# Recognizing ribosomal protein uL11 with a helical minibinder

The target is uL11, a protein of the large ribosomal subunit, here from an archaeon of the TACK group. The site spans a set of β-strands, a neighbouring helical surface and the loops around them. A 77-residue minibinder meets it with its second and third helices.

Target sequence: MSSKVKTFQFLVEGGKASAGPPIGPSLGPLGINVLEVVKKINELTKDFSGMRVPVKVTVDTDRKTFDVEVGMPTTAALVIRELKAEKGSGQSGREYIGSIPFEAVVKIAALKKNDIGAKTLKSAVKCVVGTCQSMGVKIDGKTPKEILAEIESGIYDEILNKYENSGDKA

Starting binder: DYYDFLNEELFEKLEKEFEEIFKKVKTIKELFKAIEKLEDTFFEIGNKVKSEKDIKELEKKADEFIKKFVKEYLERN

Structure prediction before any mutation:
């Protein structure tokens, strides 16, 4: 059962992929059901409404089957998404543009851990906190430097262990 | 005219384009809209790129630009 596998990468607005360009013309000649691909993309990206999400479609041209992998937005984009949910910190804009909860930082770190190249969730969390510092984003109302010190002290280890113990459910 | 890679000339042009957009930003709502436009632009470029390596480089550059322009916004305020 030798097969030829072709990989295609698309950016789609979450939940709003269509069979038009670029997806239809890219996949249609391969003889797979483009509408089924679009349906799968929209199922996997429905939680990203309002964001452009990278997807990878892998096609087995011999079997006429496909697989869809959803990429994640950049770390900065994920932080902004969480800030929009908090409505920002208002109009003052002195040193910070807003605050997000620590659990949002952990969620982002878990999603991006492999892309960051971190070997542990704790290390990935530190990287996301660094992004927050660069963007002027507080965490639980505290500065990123304060949060880094708390992470180093072990205060967040229970939350981090909870996420790592359930990581194979993500 | 079919190319799978990115070059520094493209990123320099993008940086200048967004520098002009972000220097006009005066409110947090305008900042979020400008970031959204930057993300959309980078994702549209990624649609034309075929390699996973080049997609990751686009993501890295988008992060760098967002961090740069948010910092510049904060320094003006």
């Amino acid at each position: 059962m030798s097969s030829k596998v072709k990989t295609f990468q698309f950016l789609v607005e979450g939940g709003k992929a269509s069979a038009g360009p670029p997806i239809g013309p890219s996949l249609g000649p391969l003889g797979i059901n483009v509408l089924e691909v679009v349906k799968k993309i929209n199922e996997l990206t429905k939680d990203f409404s309002g964001m452009r999400v990278p997807v990878k479609v892998t096609v087995d041209t011999d079997r006429k089957t496909f697989d869809v992998e959803v990429g994640m937005p950049t770390t900065a984009a994920l932080v902004i998404r969480e800030l929009k949910a908090e409505k920002g910190s208002g109009q003052s804009g002195r040193e910070y543009i807003g605050s997000i909860p620590f659990e949002a930082v952990v969620k982002i770190a878990a999603l991006k851990k492999n892309d960051i190249g971190a070997k542990t969730l704790k290390s990935a969390v530190k990287c996301v906190v660094g992004t927050c510092q660069s963007m002027g984003v507080k965490i639980d109302g505290k500065t990123p430097k304060e949060i880094l010190a708390e992470i180093e002290s072990g205060i967040y280890d229970e939350i981090l262990n909870k996420y790592e113990n359930s990581g194979d459910k993500a | 005219d079919y190319y799978d890679f990115l070059n520094e000339e493209l990123f320099e042009k993008l940086e200048k384009e967004f520098e002009e957009i972000f220097k006009k930003v005066k409110t947090i709502k305008e900042l979020f809209k400008a970031i959204e436009k930057l993300e959309d632009t980078f994702f549209e470029i990624g649609n034309k790129v075929k390699s996973e390596k080049d997609i990751k480089e686009l993501e890295k550059k988008a992060d760098e630009f967002i961090k740069k322009f948010v910092k510049e916004y904060l320094e003006r305020n």

Every structure and outcome here is computational: a prediction, not an assay, decides how each mutant fares. Each mutant carries one change to the binder and is compared with the parent, the best design up to that point.

## The rim of the interface

The predicted binding outcome for Y73F, with the parent as the point of comparison, is a wash. Both rings pack against the target's I97 from helix 3, which suggests that the tyrosine hydroxyl adds little. The binder's E36 also loses a salt bridge to target K84, at no evident net cost. The parent stands.

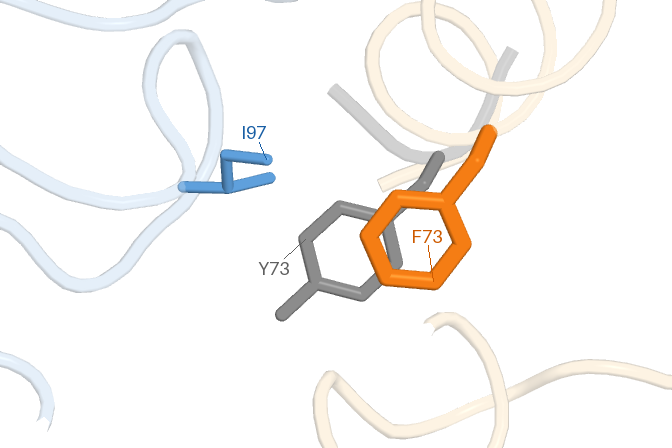
Y73F beside target I97, with the old side chain gray, the new one orange and target residues blue. These views use one predicted model apiece and draw its polar contacts as dashes; the discussion ignores those that don't recur across predictions.

The E44N change is predicted to be neutral for binding. Neither side chain makes a steady contact with the target from this spot on helix 2, so the lost charge probably has little to act on. E44 stays.

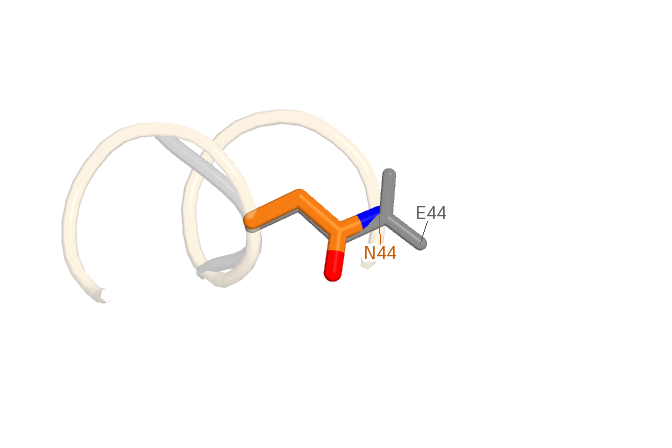
E44N, with the old binder laid onto the new pose and no target residue near enough to draw.

Relative to the parent, L74A makes the design a better binder in the prediction. Near the end of helix 3, leucine lies against the target's loop residues E95, Y96 and I97. Alanine touches only E95, but forms a backbone-to-backbone hydrogen bond with it. The smaller side chain plausibly lets the two main chains approach. This mutant becomes the parent.

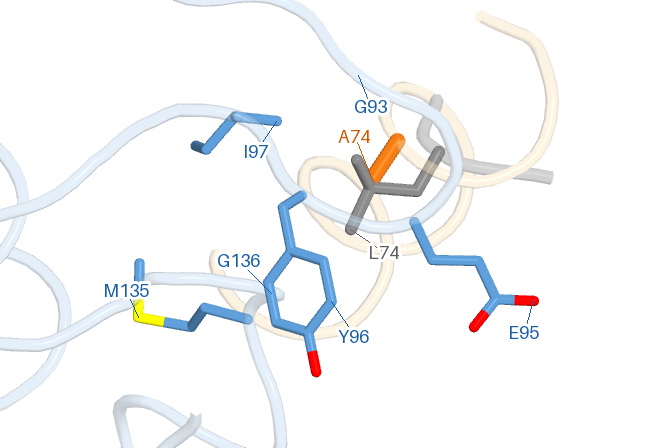
L74A beside target E95, Y96 and I97.

For A74N, the computed outcome is a loss. Asparagine still touches target E95 and hydrogen-bonds to the backbone of target M135, but the main-chain bond to E95 disappears. Elsewhere, binder E36 and F43 gain contacts with target R52 and F10, while binder F32 leaves target L83. The added bulk may shift the binder's seating, and A74 is retained.

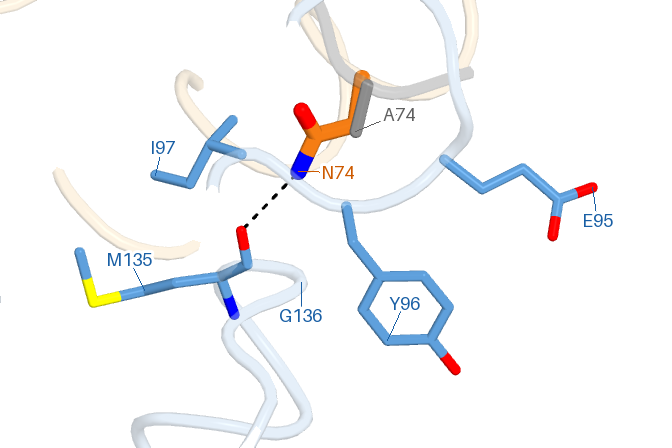
A74N with target E95, I97 and M135.

## The target's helical face

The K67R change is expected to leave binding about the same. Lysine on helix 3 rests against the target's T131; arginine keeps that contact, adds a hydrogen bond to it and reaches target M135. Either long, positive side chain seems to serve, and the parent keeps K67.

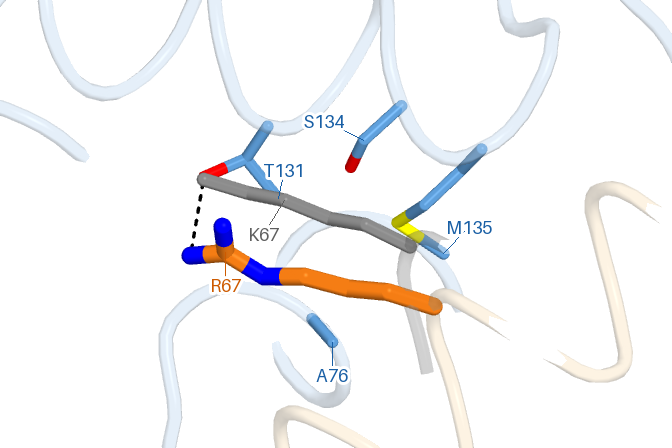
K67R facing target T131, S134 and M135.

Against the parent, K71T yields a far poorer predicted binder. Lysine only grazes the target's S134, yet the mutant cannot be placed on the target with confidence. So light a contact does not explain the loss. Threonine's branched side chain, which suits helices poorly, may unsettle helix 3. The change is dropped.

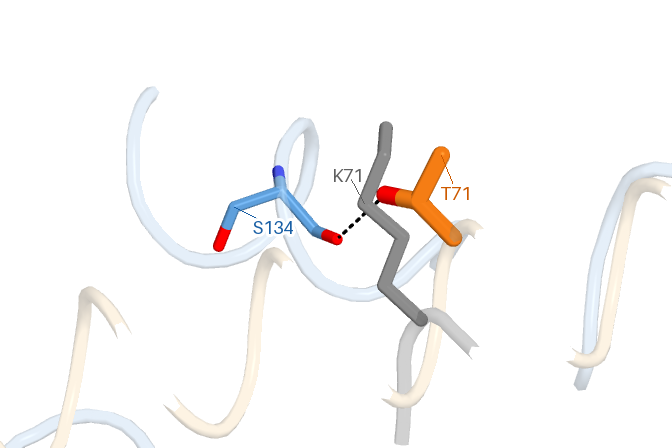
K71T near target S134.

With I35A, the modelled result is a draw. Isoleucine on helix 2 packs against the target's I80, which alanine hardly reaches, while binder F43 gains a contact with target F10. Either the I80 contact is dispensable or the new one offsets it. I35 remains.

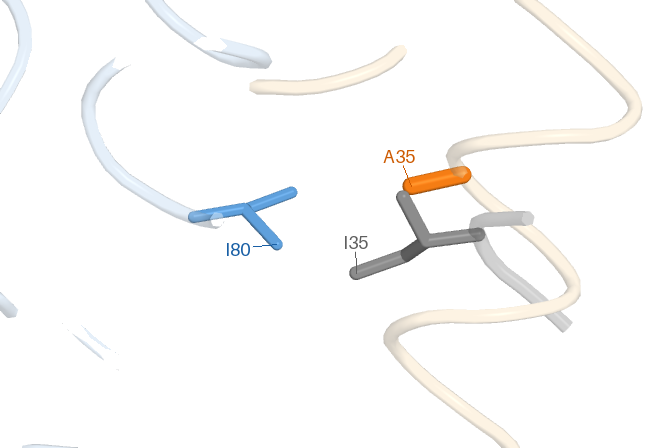
I35A opposite target I80.

The Y73P change severely hurts predicted binding. Tyrosine packs against the target's I97, whereas the proline mutant has no reliable pose. Proline removes the aromatic ring and cannot donate a helical backbone hydrogen bond. Since phenylalanine is tolerated, the missing ring, a distorted helix or both may be responsible. Y73 stays.

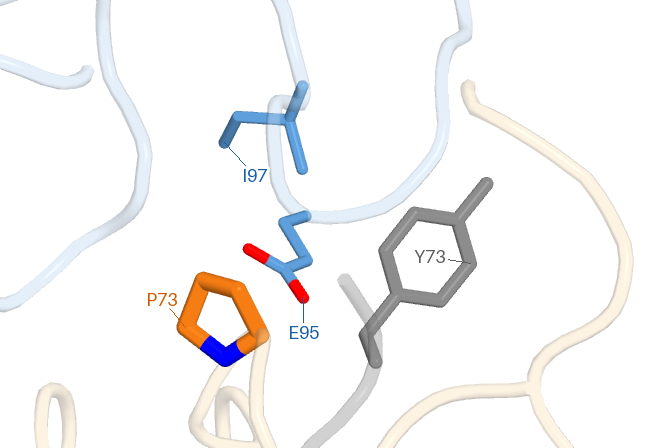
Y73P laid onto the earlier design's pose, with target E95 and I97.

Compared with the parent, V70W gives a poorer binder in the model. Valine on helix 3 fits against the target's I97 and M135, and with tryptophan the placement becomes uncertain. Both side chains are hydrophobic, so the likely problem is size: the indole may not fit this patch. V70 is kept.

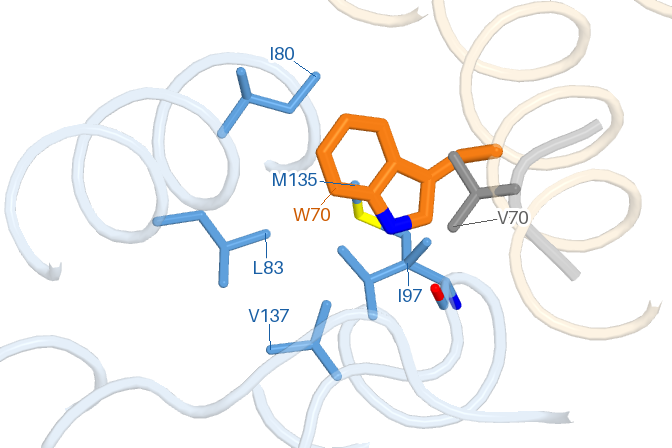
V70W among target I80, L83, I97, M135 and V137.

## Across the two contact helices

The predicted outcome for E59M is a large gain. Glutamate on helix 3 merely brushes the target's G71, M72 and T74. Methionine packs against target L11, P54, P73 and T74, spanning the strands and the adjoining loop. A flexible, nonpolar side chain probably suits this largely hydrophobic patch, where a carboxylate would shed water with little in return. This mutant is the new parent.

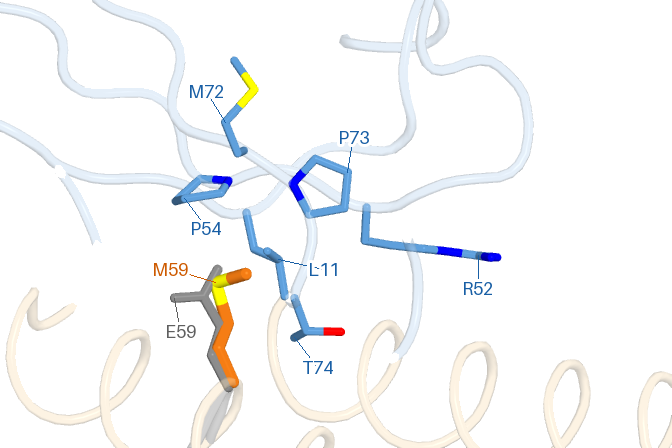
E59M with target L11, P54, P73 and T74, the old binder laid onto the new pose.

The K67H change hurts binding in the prediction. Lysine lies against the target's T131 and S134. Histidine touches T131 and M135 and hydrogen-bonds to S134, and binder L31 gains a contact with target I97. These contacts do not account for the loss. Histidine is shorter and mostly uncharged, so it may lack something that lysine and arginine share. K67 remains.

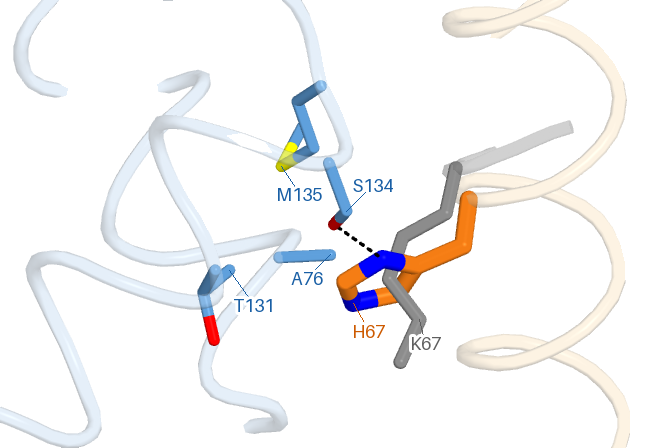
K67H with target T131, S134 and M135.

Relative to the parent, F32Q makes a much poorer computed binder. From helix 2, phenylalanine covers the target's I80, L83 and K84; glutamine retains only K84. A polar amide is presumably a poor substitute for a broad ring against these hydrophobic side chains. The parent keeps F32.

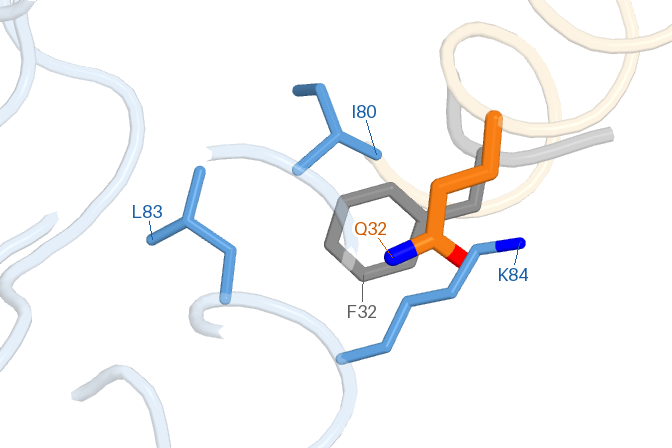
F32Q facing target I80, L83 and K84.

For A74L, which restores the starting residue, the modelled outcome is a heavy loss. Leucine again touches the target's E95, Y96 and I97, and the backbone hydrogen bond to E95 is gone. Alanine has now outperformed leucine in two backgrounds, as well as asparagine, which points to a preference for small size. A74 stays.

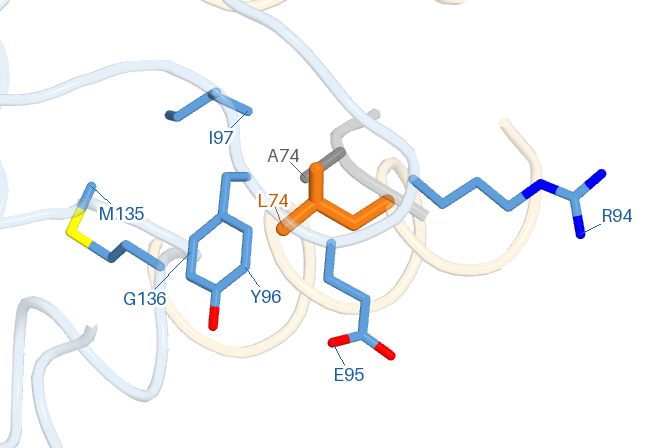
A74L against target E95, Y96 and I97.

## The target's strands

The G46A change is computed to be neutral for binding. Glycine on helix 2 scarcely meets the target's L11, and alanine's methyl group packs against it. There appears to be room for the group but little reward for it, so G46 is retained.

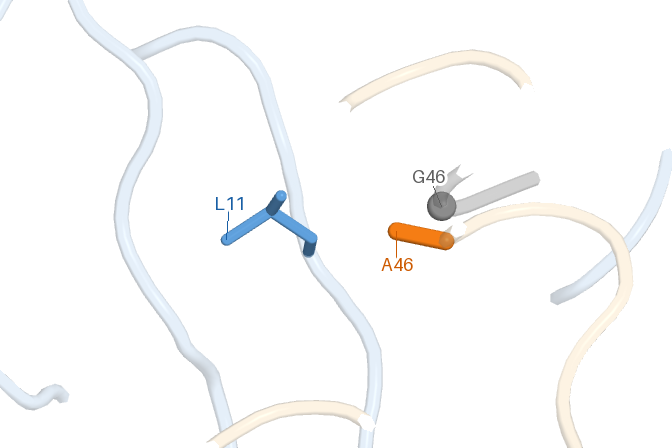
G46A next to target L11.

Set against the parent, E52D produces a poorer predicted binder. Glutamate on helix 3 packs against the target's Q9. Aspartate keeps that contact and adds a hydrogen bond, but binder I55 loses its own contact with Q9. The shorter side chain may gain its bond at the expense of neighbouring packing. E52 stays.

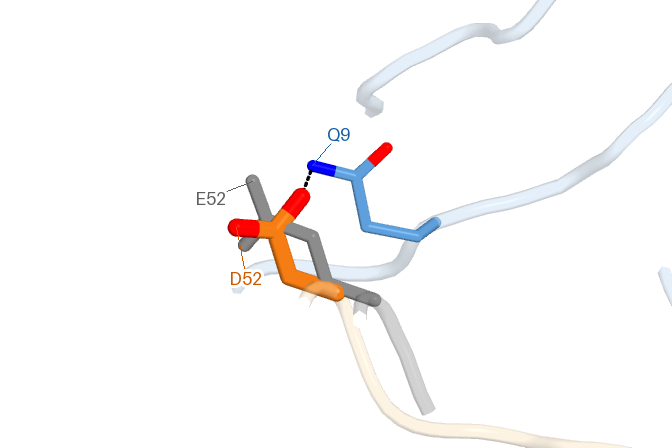
E52D beside target Q9.

The expected binding outcome for F43E is a gain. Phenylalanine on helix 2 lies across the target's L11, V12, E13 and R52. Glutamate gives up most of that packing but rests against R52 and forms a salt bridge with it, and binder E39 comes into contact with R52 too. The charge pairing seems to outweigh both the lost ring and the nearby negative charge of target E13. The change is kept.

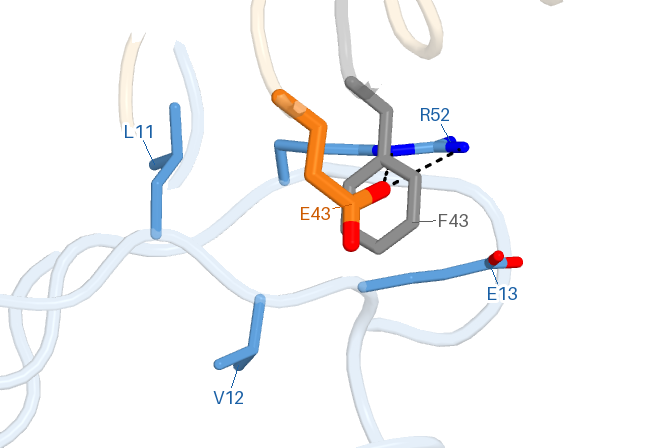
F43E with target L11, V12, E13 and R52.

## What the target asks of a binder

The best design combines L74A, E59M and F43E. It is predicted to bind far better than the starting design, and its modelled interface is confident.

Final binder: DYYDFLNEELFEKLEKEFEEIFKKVKTIKELFKAIEKLEDTFEEIGNKVKSEKDIKELMKKADEFIKKFVKEYAERN

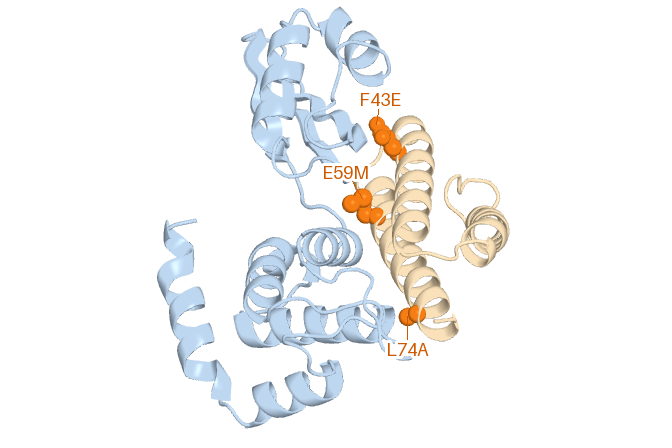
The final complex, with the target pale blue, the binder pale orange and side chains that differ from the start as orange spheres.

The predictions favor hydrophobic side chains matched to their patches. On the binder, these are methionine at 59 against target L11, P54 and P73, phenylalanine at 32 over target I80 and K84, and compact valine at 70 against target I97 and M135. Either tyrosine or phenylalanine serves at 73. Position 74 does best with alanine; its backbone bond to target E95 is not seen in the final model, so small size is the safer lesson.

Among polar positions, the predictions favor glutamate at 43, which joins binder E36 and D40 in salt bridges to target R52. They also favor glutamate over aspartate at 52, where the final model shows a salt bridge to target K56, along with lysine or arginine at 67 and lysine at 71. Binder positions 35, 44 and 46 tolerate the changes tried.

The predictions argue against extra bulk at 70 or 74, a polar side chain at 32, an acid at 59, histidine at 67, and threonine at 71 or proline at 73 in helix 3. An added hydrogen bond or contact does not by itself improve predicted binding to this target.